# A nanobody against a Rhodococcus DUF6968 protein

The target was a DUF6968 domain-containing protein from Rhodococcus, and the sequence used may represent just one domain of it.

Target sequence: MDELPTFIADDIVMARTFDSPNGQVVLEVNTPRPFDAAAPEGDYCCTFRISGNMDAPYDGFGGGVDAVQALLLALAMAHEELRQTSPELTFLGETNLGLPVLNIKPDNAIEAVVSFPAP

The site spanned a helix with hydrophobic and acidic side chains, neighbouring strands, and loops including the N-terminus. The binder was a 126-residue nanobody that reached this surface with its framework and all three binding loops, CDR1 to CDR3.

Starting nanobody: DVQLVESGGGLVQAGGSLRLSCAASGFTGYVAVEYWGRQAPGKGREWVSGIFRLIGRIAYASSVKGRFTISRDNAKNTLYLQMNNLKPEDTALYYCVKFYVPVTDDDEPGGNGEYWGQGTQVTVSS

Numbering runs sequentially along each chain and follows no antibody scheme. All structures and outcomes were computed, with changes in binding judged by a predicted score and never measured at the bench. Each variant was built on and compared with the reference, the best design up to that point.

## CDR2 and its surroundings

The first variant was F52L+G113N. Binder F52 rested against target L4 and F61, while G113, in CDR3, only grazed target E80. The pair came out behind in the prediction, and no reliable pose emerged. Leucine may have covered the hydrophobic patch less well than a ring, but the two replacements could not be judged separately.

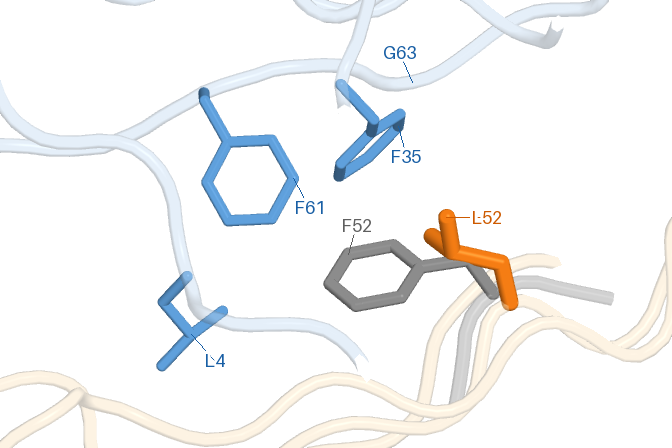
F52L near target L4, F35, F61 and G63, with the variant overlaid on the earlier pose; in close-ups the old side chain is gray, the new one orange and the target's residues blue. Each close-up shows one of several predicted models, with close polar atoms joined by dashes; the text follows the consensus of the predictions, so the two can differ.

V33K replaced a CDR1 valine that lay just within reach of target M77. It was predicted to be harmful, and the binder could not be placed with confidence. A long, charged side chain was probably ill suited to this hydrophobic spot.

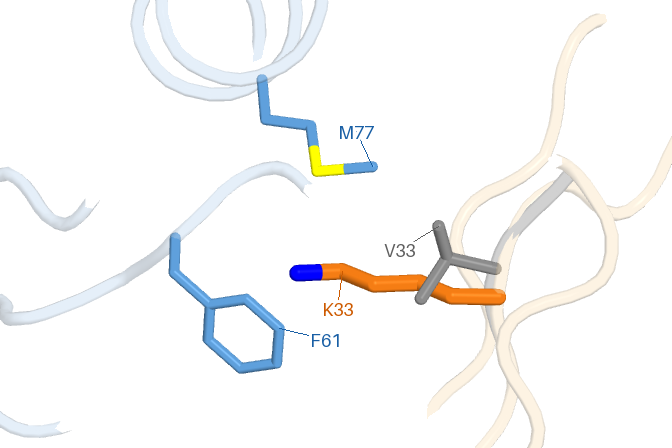
V33K beside target F61 and M77.

L54N changed a CDR2 leucine that leaned on target L73 and I110. This variant was far superior by the score and became the reference. N54 gave up those contacts and hydrogen-bonded to the backbone of target G63, while binder F99 gained packing against L73. Glycine leaves its backbone accessible, so a small amide probably found a more specific partner here than leucine had.

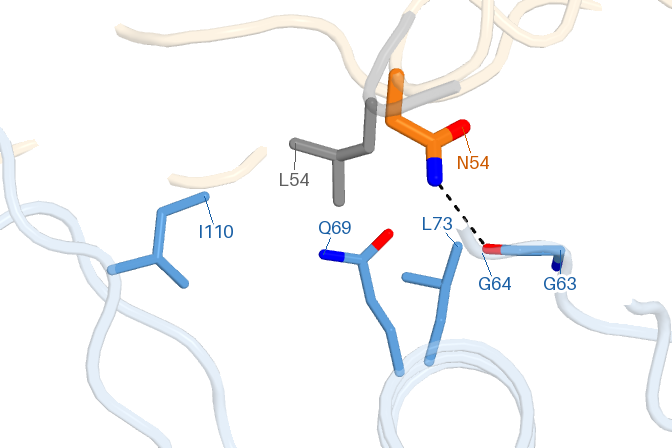
L54N among target G63, G64, Q69, L73 and I110.

I58F enlarged a CDR2 residue that merely brushed target D2. The prediction was about level, and the reference stayed. The ring only skimmed target M1 and D2, suggesting a position at the margin of the site. Elsewhere, binder T104 lost its packing on target N103, and binder E114 its packing on target E80.

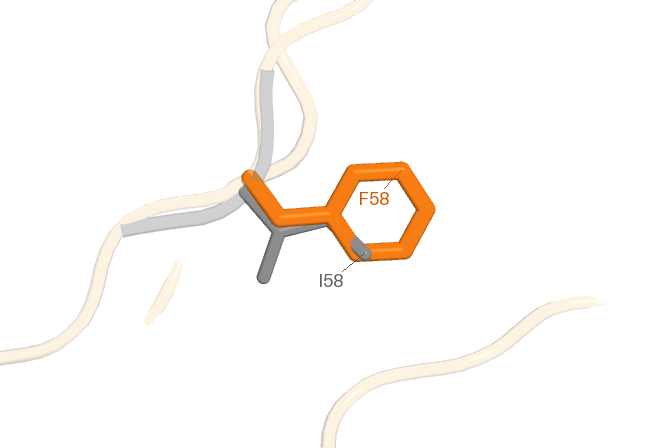
I58F, with no target residue near enough to be drawn.

R57S shortened a CDR2 arginine that formed salt bridges with target D2 and D43 and lay against F35 and D43. It was expected to hurt badly, and it left no dependable pose. Serine has neither the charge nor the reach to link those aspartates, which likely explained the loss.

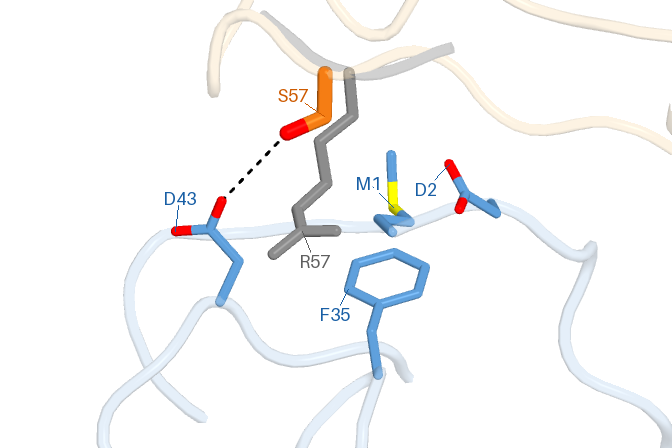
R57S near target M1, D2, F35 and D43.

## CDR3 between helix and strand

N112V replaced an asparagine in faint contact with target E80. The variant came out far behind in the prediction. V112 packed against E80, while the T104 and E114 contacts lost with I58F disappeared again. Since those losses had been tolerated before, they hardly explained the result; perhaps a branched, nonpolar side chain suited this part of the loop poorly.

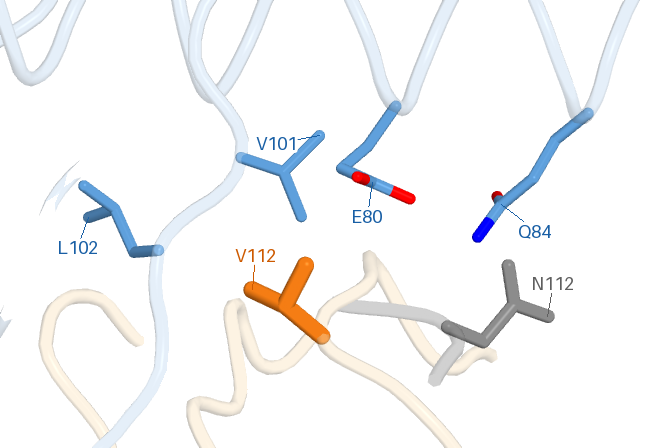
N112V with target E80, Q84, V101 and L102.

V103S+N112S introduced two serines, where binder V103 had lightly touched target I104 and N112 had skirted target E80. Together they were predicted to be helpful, and both entered the reference. S103 remained peripheral, but S112 settled against target L102, hydrogen-bonding to its backbone through both main chain and side chain. This pairing with the strand was the likelier source of the gain, although neither replacement was tried alone.

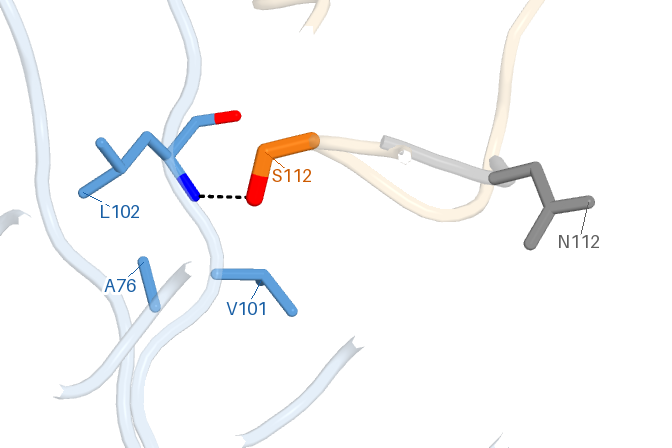
N112S near target A76, V101 and L102, with the old binder overlaid on the new pose.

R57N+F99W+P102F altered three engaged positions. Binder R57 bridged target D2 and D43, F99 nestled among target L73, A76, M77, E80 and L102, and P102 shared a backbone hydrogen bond with target I104. The combination was far inferior by the score and yielded no trustworthy pose. Losing the arginine might have sufficed, given R57S, so little could be concluded about the larger rings.

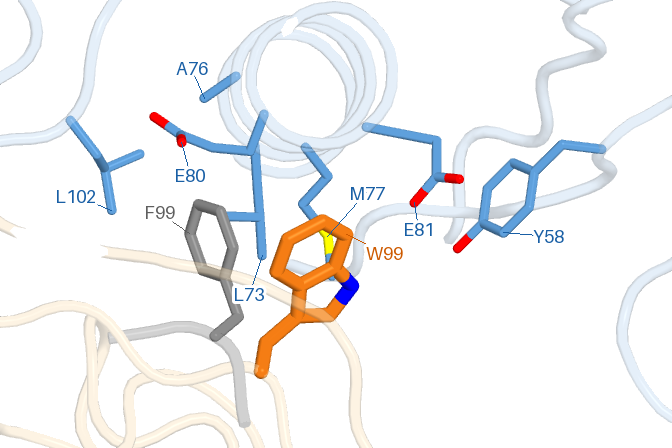
F99W among target Y58, L73, A76, M77, E80, E81 and L102.

F99W+S103L again exchanged the phenylalanine between the target's helix and L102, this time along with a serine at the fringe of target I104. The prediction put it well behind, with the binding pose unresolved. As R57 was intact, crowding by tryptophan became a plausible cause, though L103 could have contributed.

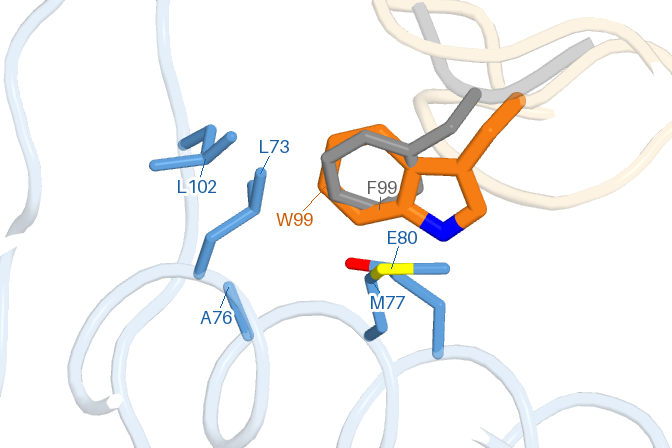
F99W with target L73, A76, M77, E80 and L102.

F99I+P102H+G113Y changed the same phenylalanine, the proline paired with target I104, and the glycine bordering target E80. It was predicted to be very harmful, and no convincing complex formed in the model. Isoleucine lacks the flat face of phenylalanine, and replacing proline and glycine alters a loop's preferred shape, so any of the three could have been responsible.

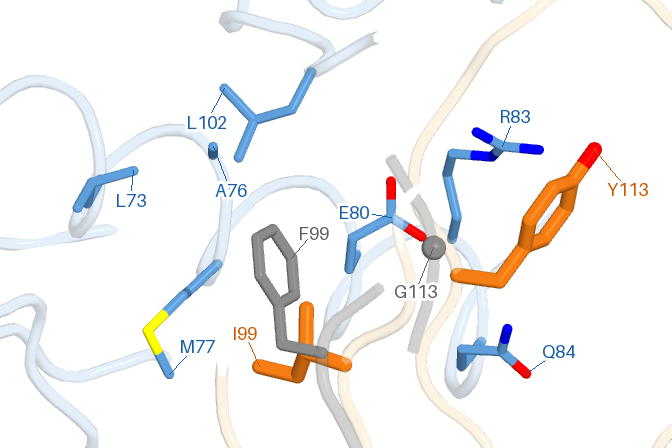
F99I and G113Y near target L73, A76, M77, E80, R83, Q84 and L102.

In I55L+F99Y+S112E, the CDR2 isoleucine had packed on target F35, D43 and G63 to V65, while F99 sat against the helix and S112 held the backbone of target L102. This variant also fell far behind in the prediction, without a settled pose. Tyrosine may have buried a hydroxyl, glutamate may have been repelled by target E80, or leucine may have fitted less closely; the effects were inseparable.

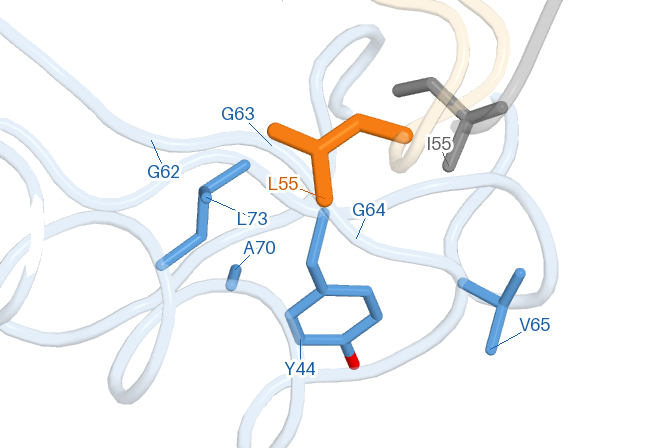
I55L near target Y44, G62 to V65, A70 and L73, with the variant overlaid on the earlier pose.

D105A removed a CDR3 carboxylate that barely reached target P106. It was predicted to be harmless but offered no gain, and was not kept. Alanine made the same glancing contact, suggesting that the charge mattered little.

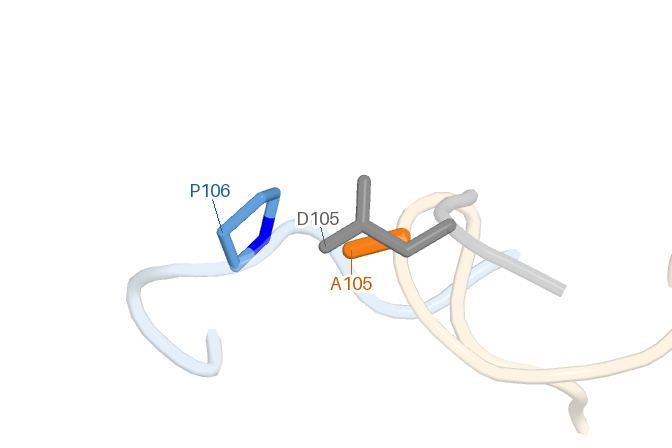
D105A beside target P106.

F99L+G110Y replaced the ring against the helix and a glycine that grazed target V101. The pair was expected to hurt greatly. L99 only brushed target L73, M77, E80 and L102, and Y110 found no lasting partner. Binder F52 shifted from target L4 toward G62, G63 and L73, while S112 lost its packing and main-chain pairing with target L102. Leucine apparently underfilled the pocket, although the tyrosine could also have displaced the loop.

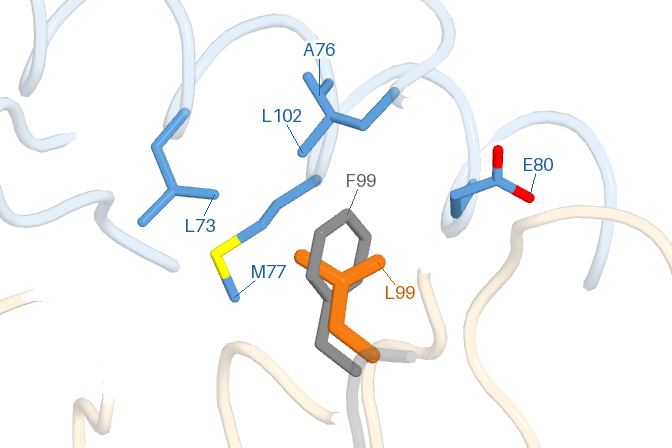
F99L among target L73, A76, M77, E80 and L102.

## CDR2 at the target's N-terminus

I58M returned to the isoleucine on the outskirts of target D2. It made no real difference to the score, and the reference stood. Methionine touched D2 just as lightly, consistent with a position that contributed little.

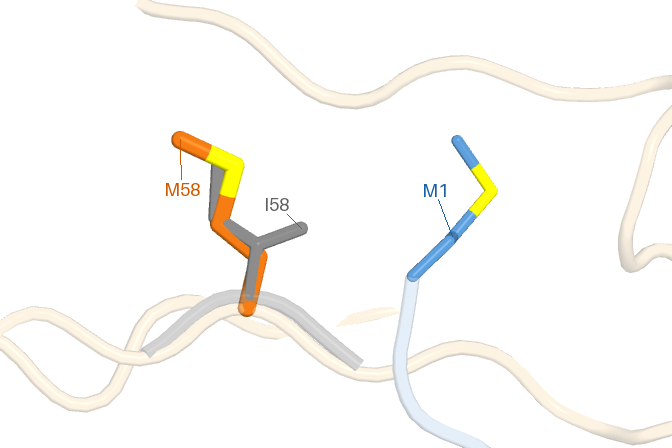
I58M near target M1.

R57K+G113P changed the arginine spanning target D2 and D43 and the glycine next to target E80. The variant was markedly inferior by the score. K57 kept its packing and the salt bridge to D2 but lost the one to D43. P113 still scarcely met E80, and binder S112 lost its packing and main-chain pairing with target L102, although binder W47 gained contact with target Y58. Lysine probably could not match arginine's broad charged group, and proline may have distorted CDR3.

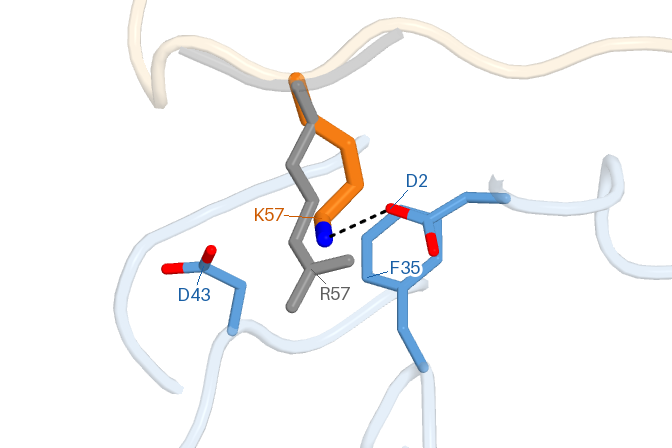
R57K with target D2, F35 and D43.

## CDR3 along the helix's polar face

G113T added a side chain where glycine had hardly touched target E80. It came out ahead in the prediction and became the reference. T113 hydrogen-bonded to target E80 and Q84, so a compact hydroxyl-bearing residue seemed well matched to this polar face. The position evidently had room for a side chain; asparagine, tyrosine and proline had been tried only alongside other replacements.

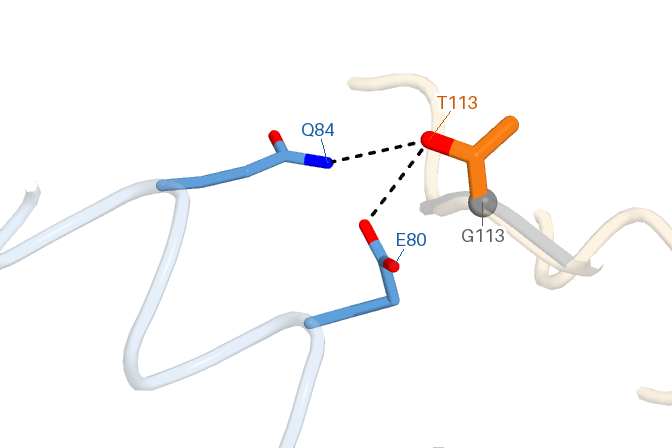
G113T beside target E80 and Q84.

In T28L+Y100D+E114L, neither binder T28 nor Y100 had a persistent target contact. E114 lay against target E80, with its backbone hydrogen-bonded to Q84 and its charge close to the like charge of E81. The set was expected to help, and all three were carried forward. L114 packed on both glutamates and kept the bond to Q84, while L28 and D100 stayed off the target. Binder W47, A59 and W116 gained contacts with target G60, F35 and T85, respectively, and binder I55 lost target V65. Relief of charge repulsion was a reasonable explanation, but no variant isolated it.

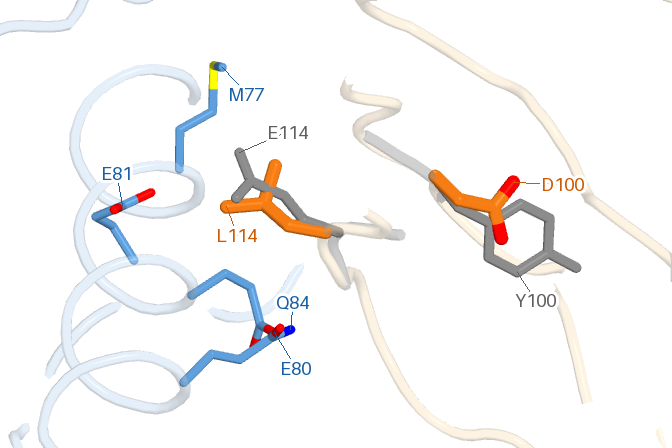
E114L and Y100D with target M77, E80, E81 and Q84.

S112G+L114Y replaced the serine bonded to target L102 and the leucine lying across target E80 and E81. The prediction placed it far behind. G112 kept the main-chain bond but lost the side-chain bond and packing. Y114 reached target M77 as well as the glutamates, yet lost the backbone bond to Q84. Binder F99 gained contact with target E80, and W47 lost target G60. The added packing apparently did not offset the missing hydrogen bonds, though neither replacement could be blamed alone.

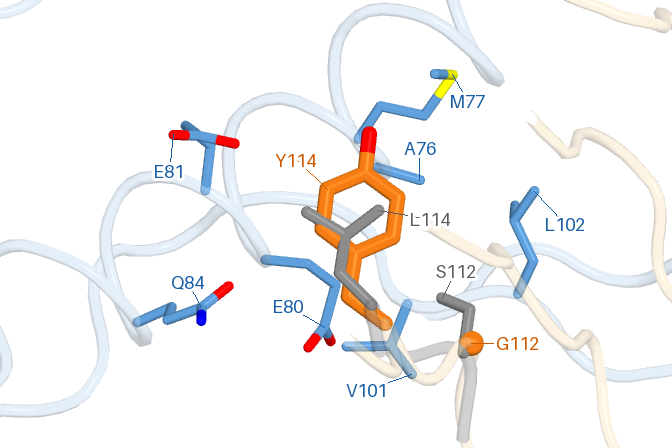
L114Y and S112G near target A76, M77, E80, E81, Q84, V101 and L102.

## The whole interface

The best design carried T28L+L54N+Y100D+V103S+N112S+G113T+E114L. It was far superior to the starting nanobody by the score, and its interface was predicted with confidence.

Final nanobody: DVQLVESGGGLVQAGGSLRLSCAASGFLGYVAVEYWGRQAPGKGREWVSGIFRNIGRIAYASSVKGRFTISRDNAKNTLYLQMNNLKPEDTALYYCVKFDVPSTDDDEPGGSTLYWGQGTQVTVSS

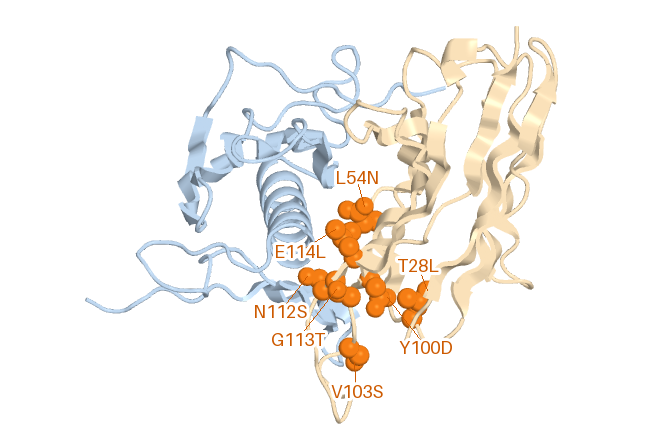
The final complex, with the target pale blue, the binder pale orange and side chains that differ from the start as orange spheres.

## What the target wanted from a binder

In CDR2, the predictions favored a small amide at binder position 54 for the backbone of target G63, and arginine at 57 for target D2 and D43. Binder F52 and I55 supplied nearby hydrophobic packing. The framework, never varied, contributed W47 against target Y58, F61 and M77, R45 against target E81, and Y60 along the target's N-terminal backbone.

In CDR3, they favored phenylalanine at 99, between the target's helix and L102. Every variant replacing it scored far worse, although each carried other changes. Binder P102 and T104 paired with the backbone of target I104. The preferred run from 112 to 114 was serine for the backbone of target L102, threonine for target E80 and Q84, and uncharged leucine over target E80 and E81.

The predictions argued against lysine at binder position 33, serine at 57 and valine at 112. Less directly, they disfavored other substitutes for R57, a change of size or shape at 99, and acidic side chains facing the helix glutamates. Peripheral positions 58 and 105 tolerated the replacements tried but offered no predicted gain.